Changing an antibody Fv against a DUF3253 protein

The target was a DUF3253 domain-containing protein from Hyphomicrobiales: MVDADTIRTAIRTVADEGGIGKSLCPSEVARALAGKDEKAWRLLMKPIRAVAVRMAEEGEIRLTRKGKPVDPRAFKGIYRITLGPDQC

The starting antibody Fv, with heavy and light chains each numbered sequentially, was: VH: QVQLVESGGGVVQPGRSLRLSCAASGFTVNDYYIHWVRQAPGKGLEWVALISPGLDRTYYADSVKGRFTISRDNSKNTVYLQVNTLRAEDTALYYCARQPLRTGGRPRHYFDYWGQGTLVTVSS VL: QSVLTQPPSVSAAPGQMVTISCSGSSSNIGAYGASWYQHLPGTAPKLLIYDNNKRPSGIPDRFSGSKSGTSVTLGITGLQTGDEADYYCGTREGNTMAGVFGGGTKLTVL

Structure prediction before any mutation:
């Protein structure tokens, strides 16, 4: 089982690969951690969500649905991860 | 006191191989992007390769793809550059450099700490 | 030739001021901004400016940076003989993870 710190690092790395202005699907993080076997990476989707919610509450990332920001503590369903606004 | 120390350079004939090492102290190497950058005599800085934090993702300059391999040994807090099939144009001082952690906002694309370099001379 | 264009050399007397330009494109400096490095002979390169205009701790305020569109400029005031070095701009290229540097500018303090 993959721990929370490993998931945080993976979210950061995959987000960086997308460049500025790109969002990422949580399954991209799952596949980076567990490979292409869908049975293996699907098992990571809940742990990834839990970590992504904490990172969003801390202000490190933003969670969106259908292109719009969501409250990380009060959303359901499909979401995407984006880097937060430039902190300048 | 963040420090990076390169080693493993030397004088070799074309077609030979070396393994360069970048030993890190004062930080956990797996938490940062670690890059190799080289400088040929009389030339500028040239980016060579990187390894991503926490994942086995590596990226290479076109000039070295297929010949160089970057890797990481977390138990030794060290990044390696295996330099194979060396050519005269690979003669350079090889630096490792750290890309700082992103704290939100834009990806960060600068190198805050560098080593002193290790010299590779490819001579026939 | 580097995708980032710097003048090959600049010079000025001690106490004077110089600027060093670095011209890029929308896919590099325009997207990611730039950093500046000082490379003194026999030493490791040193970060002078990051995120276009920010100084890391320990860099005196006579070093400054600015960005205009797809170009950045390093400014050095109160020149000292110890500032004689090579200066490089650096950034990220496009949607790749590859770094890129300018060709370098040799500063001579006369």
């Amino acid at each position: 089982m993959v721990d929370a710190d490993t998931i945080r690092t993976a979210i950061r790395t995959v987000a960086d690969e997308g460049g500025i202005g790109k969002s990422l699907c949580p399954s991209e993080v799952a596949r980076a951690l567990a490979g292409k076997d869908e049975k293996a990476w699907r098992l990571l989707m809940k742990p990834i969500r839990a970590v992504a919610v904490r990172m969003a509450e801390e202000g490190e990332i933003r969670l969106t649905r259908k292109g719009k920001p969501v409250d990380p503590r009060a959303f359901k369903g499909i979401y995407r991860i984006t880097l937060g606004p430039d902190q300048c | 006191q963040v420090q990076l120390v390169e080693s493993g350079g030397g004088v070799v004939q074309p077609g030979r191989s070396l393994r360069l090492s970048c030993a890190a102290s004062g930080f956990t190497v797996n938490d940062y992007y670690i890059h190799w950058v080289r400088q040929a005599p009389g030339k500028g800085l040239e980016w060579v390769a990187l390894i991503s934090p926490g994942l086995d993702r590596t990226y290479y300059a076109d000039s070295v793809k297929g010949r160089f391999t970057i890797s990481r040994d977390n138990s030794k807090n060290t990044v390696y550059l295996q330099v194979n099939t060396l050519r005269a144009e690979d003669t350079a001082l090889y630096y490792c450099a750290r890309q700082p952690l992103r704290t939100g906002g834009r990806p960060r694309h600068y190198f805050d700490y560098w080593g002193q370099g290790t010299l590779v001379t490819v001579s026939s | 030739q580097s995708v980032l264009t710097q003048p090959p050399s600049v010079s000025a007397a001690p106490g004077q001021m110089v600027t060093i330009s670095c011209s890029g494109s929308s896919s590099n400096i325009g997207a990611y901004g730039a950093s500046w490095y000082q490379h003194l002979p026999g030493t490791a390169p040193k970060l002078l400016i990051y995120d276009n205009n920010k100084r890391p701790s320990g860099i005196p305020d006579r070093f400054s940076g600015s960005k205009s569109g797809t170009s950045v400029t390093l400014g050095i005031t109160g020149l000292q003989t110890g500032d004689e070095a090579d200066y490089y701009c650096g950034t990220r290229e496009g949607n790749t993870m590859a770094g890129v540097f300018g060709g370098g500018t040799k500063l001579t303090v006369l």

All structures and effects on binding were predicted by computer, and none was measured.

Design 1 combined heavy P53S + light R92G. Heavy P53 had rested against target T9 and hydrogen-bonded through its backbone to T13, while light R92 had bonded to the backbone of target D16. The design was a far poorer predicted binder than the start, which remained the reference. No reliable binding pose emerged. Losing proline's rigidity or arginine's hydrogen bond could have been responsible.

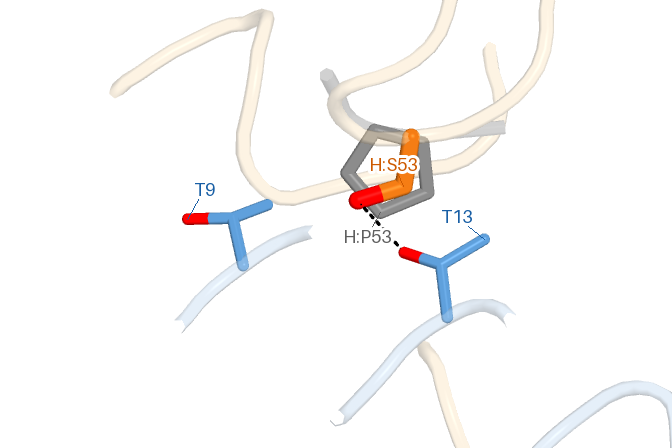
Heavy P53S is shown near target T9 and T13, with the old side chain gray, the new one orange and target residues blue. Dashes in these pictures mark polar contacts in a single prediction; the text follows the consensus of the predictions, so the two can differ.

Design 2 made the single change heavy P53V, replacing the same CDR-H2 proline beside target T9 and T13. Predicted affinity increased, and this became the reference. Valine kept the backbone bond to T13 but gave up packing against T9. Heavy Y33 gained contacts with target E17, and heavy L101 with D16, although heavy R57 and R102 lost some packing. The benefit was probably indirect, arising from how neighbouring loops settled.

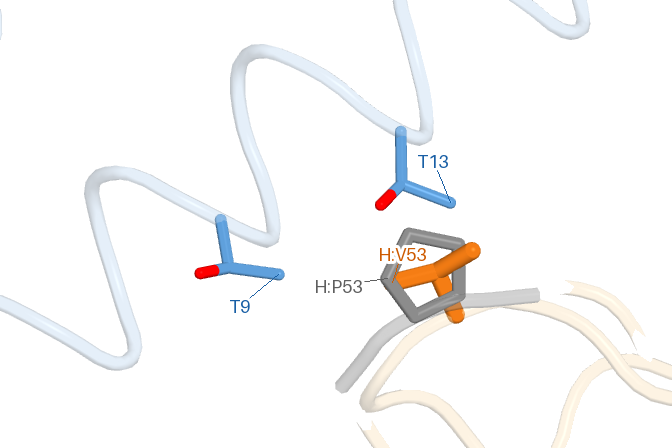
Heavy P53V is shown beside target T9 and T13.

Design 3 introduced heavy S52N + R57N + R108H. The serine had grazed target T13 and E17, while heavy R57 and R108 had formed salt bridges with target E17 and D86, respectively. It underperformed by a wide margin in silico. Heavy N52 gained packing and a hydrogen bond to E17, but both salt bridges vanished. A neutral hydrogen bond may have been poor compensation for two charge pairs.

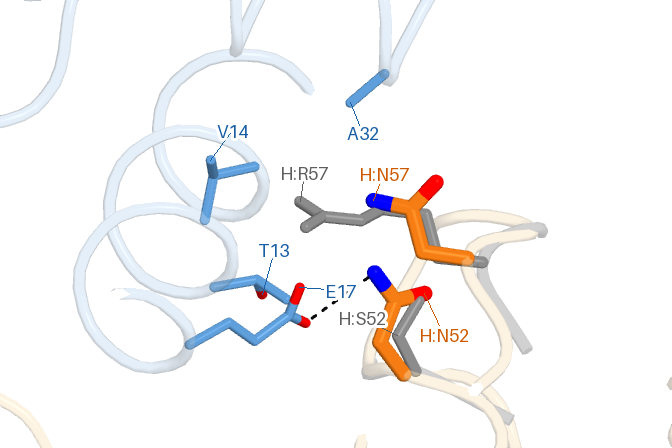
Heavy S52N and R57N are shown with target T13, V14, E17 and A32.

Design 4 paired heavy V53P + light N95G. The valine's backbone had bonded to target T13, and the asparagine had lightly brushed target E17 through I20 and K22. Predicted affinity decreased, so valine stayed. Light G95 made no lasting contact, and the contacts heavy Y33 and L101 had gained in design 2 disappeared. That reversal suggested proline as a cause, though the glycine could have contributed.

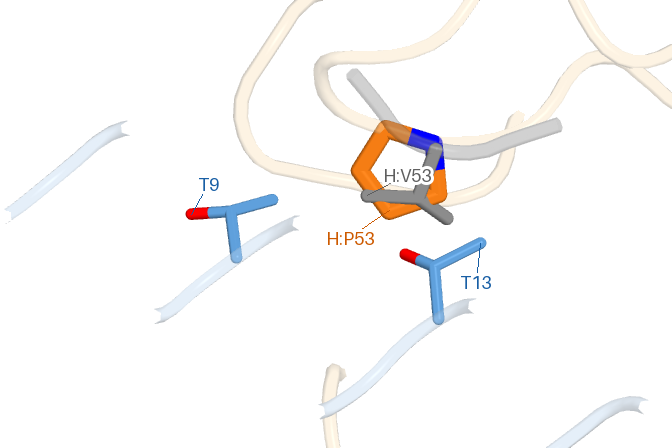
Heavy V53P is shown next to target T9 and T13.

In design 5, heavy T103Y + light Y32S replaced residues that had lain against target R12 and I20, respectively. The result was a poorer predicted binder. Neither new side chain held a contact. Serine was probably too small to cover the hydrophobic I20, and tyrosine may not have fitted where threonine had sat.

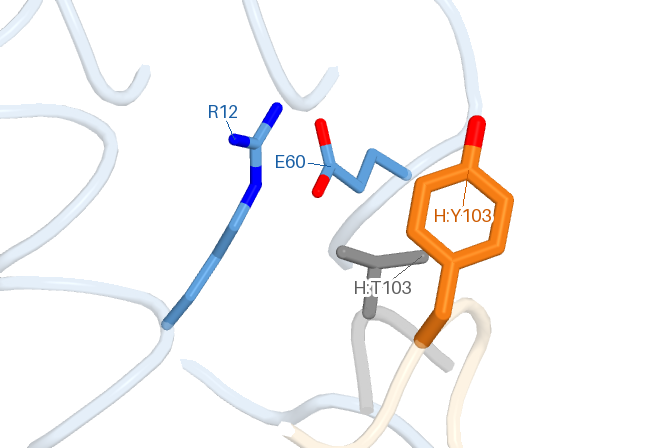
Heavy T103Y is shown with target R12 and E60.

Design 6 carried only heavy G105R, at a CDR-H3 glycine that had skimmed target L83, P85 and D86. Predicted affinity was essentially unchanged, leaving design 2 as the reference. The arginine bonded to the backbone of target G59 and leaned on E60, but also approached the positively charged target R62. Repulsion and contacts lost elsewhere may have cancelled the gains.

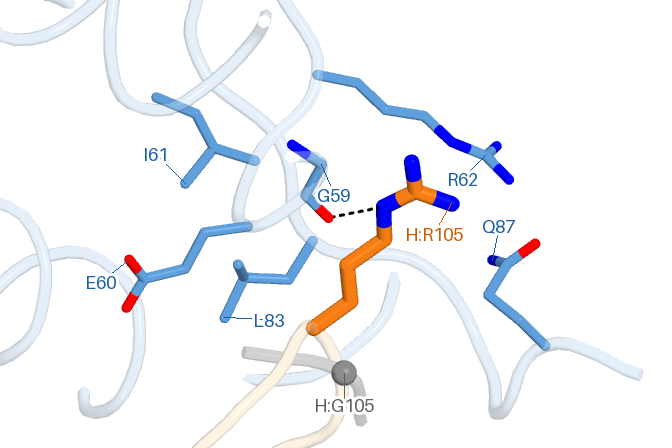
Heavy G105R is shown near target G59, E60 and R62, with the old binder overlaid on the new pose.

Design 7 combined heavy G54L + G105R. The first glycine had made no lasting contact, and the second only faint ones around target L83. It outperformed the reference in silico, and both changes were carried forward. Heavy L54 settled against target T6, T9 and A10, heavy R105 again bonded to the G59 backbone, and heavy R102 gained a salt bridge to target D16. Since G105R alone had been neutral, the leucine probably made the difference by covering small target side chains that glycine could not reach.

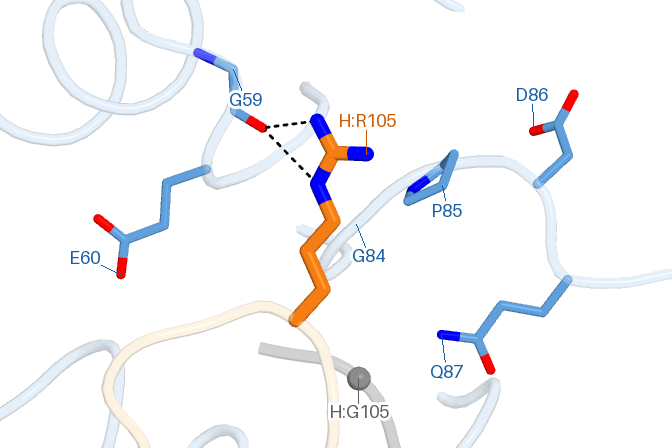
Heavy G105R is shown among target G59, E60 and G84 through Q87.

Design 8 made heavy V53H + R102H + R105L. The valine had by now only brushed target T9 and T13, heavy R102 had engaged target D16 and L83, and heavy R105 had bonded to G59. Predicted affinity decreased sharply. Heavy H53 bonded to T13 and heavy L105 lay against G59 and E60, but D16 lost both its salt bridge and its bond to heavy Y33. Removing two positive charges near acidic target residues plausibly outweighed the new contacts.

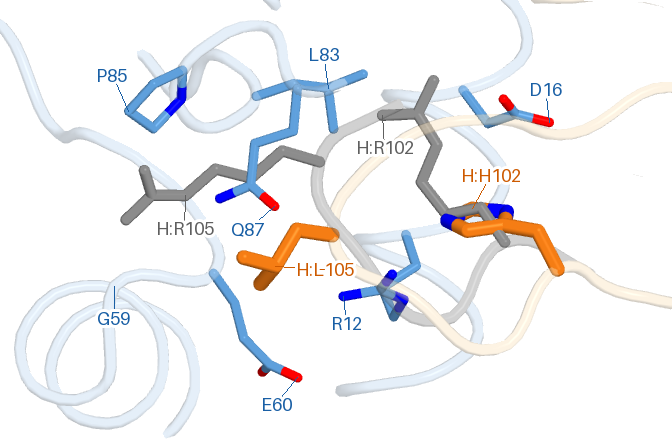
Heavy R105L and R102H are shown with target R12, D16, G59, E60 and L83.

Design 9 altered CDR-L3 with light E93D + M97N. The glutamate had no persistent target contact, whereas the methionine had rested on target E17. This design was expected to be a weaker binder than design 7. Light D93 stayed out of contact, light N97 bonded to the E17 backbone, and heavy L101 lost its packing against target R12. With other contacts gained, these shifts did not clearly explain the result.

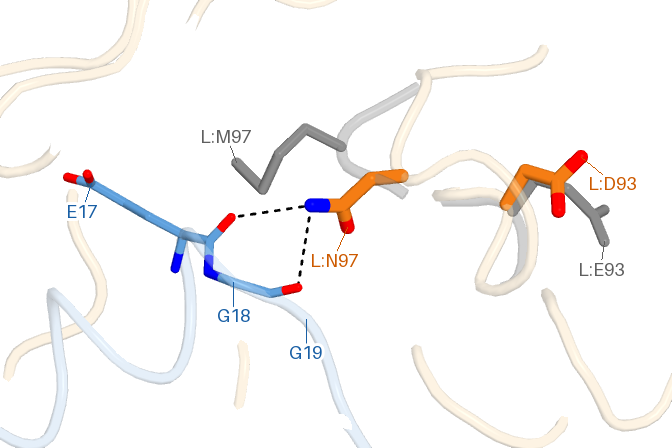
Light M97N and E93D are shown near target E17, G18 and G19, with the old binder overlaid on the new pose.

Design 10 brought together heavy Y33I + heavy R57H + light A31Y. Heavy Y33 had hydrogen-bonded to target D16, heavy R57 had formed a salt bridge with E17, and light A31 had grazed I20. It was a much poorer predicted binder. Light Y31 packed against I20, but heavy I33 lost touch with the target and heavy H57 offered E17 a hydrogen bond in place of the salt bridge. Reduced engagement of the acidic pair was a likely cause.

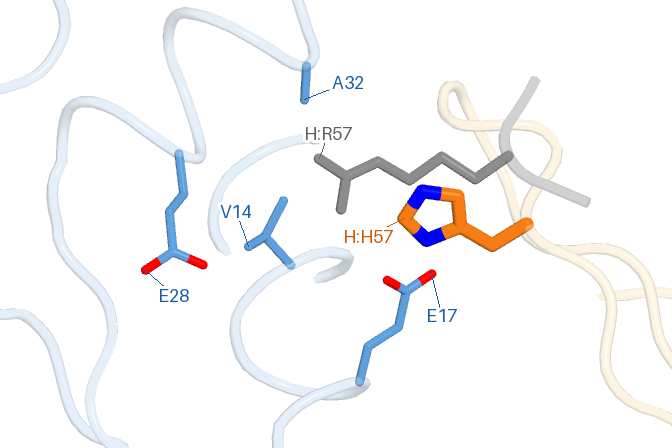
Heavy R57H is shown with target V14, E17, E28 and A32.

Design 11 comprised heavy N30T + V53P + R105G. The asparagine had made no regular contact, the valine had skimmed target T9 and T13, and the arginine had bonded to target G59. The combination underperformed in silico. Contacts at heavy positions 30 and 53 were unchanged, but the G59 bond went, as did the salt bridge from heavy R102 to target D16. Those losses may have mattered, though no single change could be blamed.

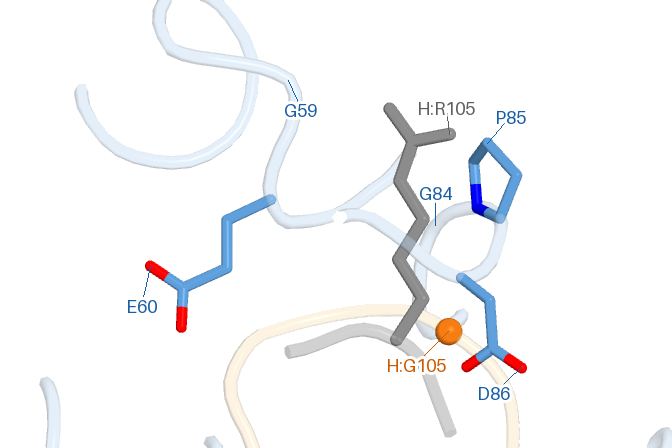
Heavy R105G is shown beside target G59, E60 and G84 through D86.

Design 12 introduced light G94I + M97N + A98D. Of the old residues, only the methionine had consistently touched the target, at E17. It was expected to be a stronger binder and replaced design 7 as the reference. Light I94 packed against target I20, light N97 bonded to the E17 backbone, and light D98 made no lasting contact. Heavy Y33 also gained contacts with target T13 and E17. The hydrophobic pairing of two isoleucines was a plausible explanation, but was never tested alone.

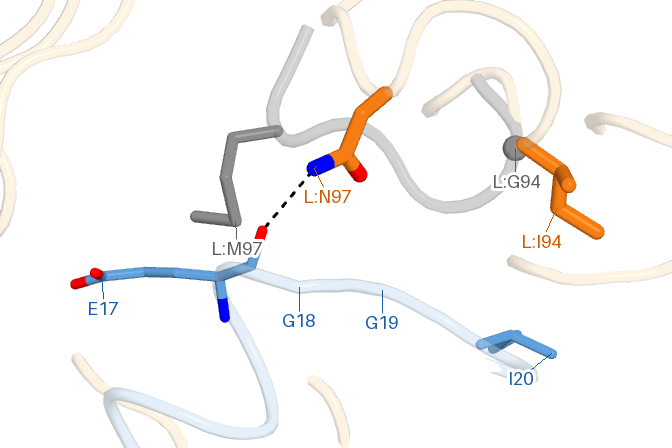
Light M97N and G94I are shown with target E17 through I20, with the old binder overlaid on the new pose.

Design 13 changed CDR-H3 through heavy R102M + T103R + G104K. The arginine had lain against target D16 and L83, while the other two had grazed target R12, the glycine also E60. A large decrease in predicted affinity followed. Heavy M102 kept the packing and added R12, the new basic residues made only glancing contacts, and the CDR-H2 contacts rearranged. Moving positive charge away from D16 and toward R12 may have been unfavourable.

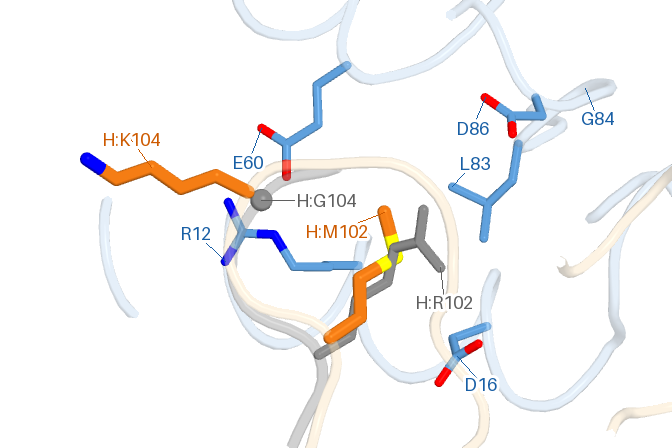
Heavy R102M and G104K are shown near target R12, D16, E60 and L83.

Design 14 made one change, heavy H109N, at a residue without sustained target contact. It was a poorer predicted binder than the reference. The asparagine made no steady contact either, yet heavy S52 lost its bond to target E17, and heavy L54 shifted from target T13 and A32 toward T6 and T9. The effect was presumably indirect, perhaps through the shape of CDR-H3.

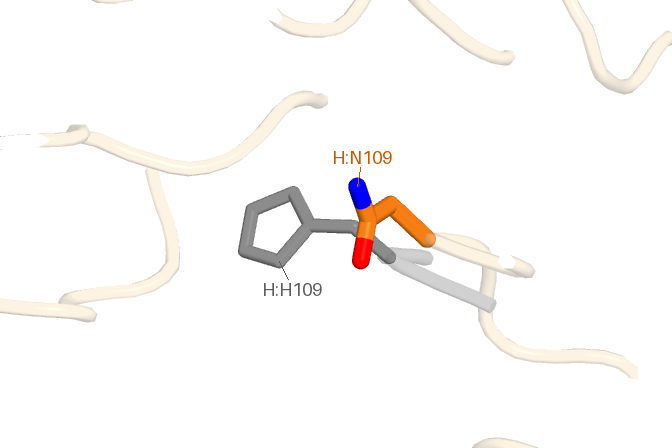
Heavy H109N is shown with no target residue close enough to draw.

Design 15 tested light R92H. The arginine had bonded to the backbones of target D16 and E17 and formed a salt bridge with D16. The design was expected to be a far weaker binder and was not kept. It could not be placed on the target with confidence. Histidine, shorter and mostly uncharged, probably could not reproduce arginine's reach and bonding, consistent with design 1, which had also removed this residue.

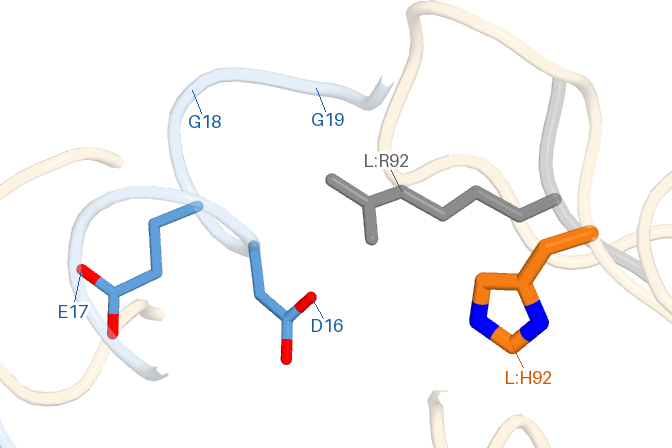
Light R92H is shown with target D16, E17, G18 and G19.

The best overall was design 12, carrying heavy P53V + G54L + G105R and light G94I + M97N + A98D. It was a far better predicted binder than the start, with an interface modelled at moderate confidence.

Its sequence was: VH: QVQLVESGGGVVQPGRSLRLSCAASGFTVNDYYIHWVRQAPGKGLEWVALISVLLDRTYYADSVKGRFTISRDNSKNTVYLQVNTLRAEDTALYYCARQPLRTGRRPRHYFDYWGQGTLVTVSS VL: QSVLTQPPSVSAAPGQMVTISCSGSSSNIGAYGASWYQHLPGTAPKLLIYDNNKRPSGIPDRFSGSKSGTSVTLGITGLQTGDEADYYCGTREINTNDGVFGGGTKLTVL

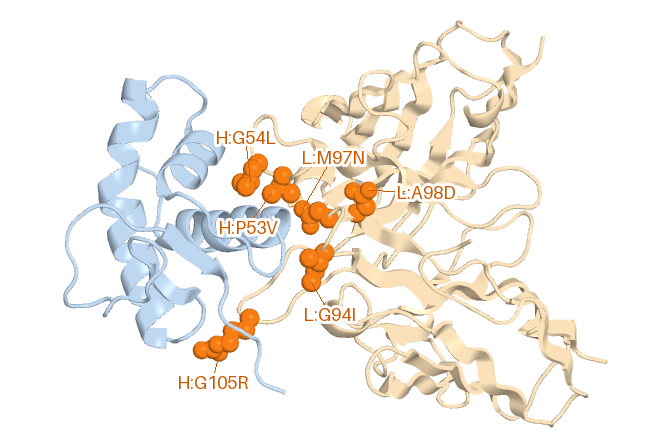
The whole final complex is shown with the target pale blue, the binder pale orange and side chains that differ from the start as orange spheres.

The predictions favoured a binder that surrounded target D16 and E17 with positive charges and hydrogen-bond donors. Arginine at light 92 had the clearest support. Heavy R57, R102 and Y33 also appeared important, though each was replaced only alongside other changes, and heavy S52, heavy Y59 and light N97 added bonds to E17. Around this acidic centre, the predictions favoured hydrophobic cover: leucine at heavy 54 over target A10, T13 and A32, valine rather than proline at heavy 53, and probably light Y32 and I94 against target I20. The things to avoid were exchanging the central arginines for shorter or neutral residues, trimming the contacting tyrosines, and assuming that a residue outside the interface, such as heavy H109, could be changed freely.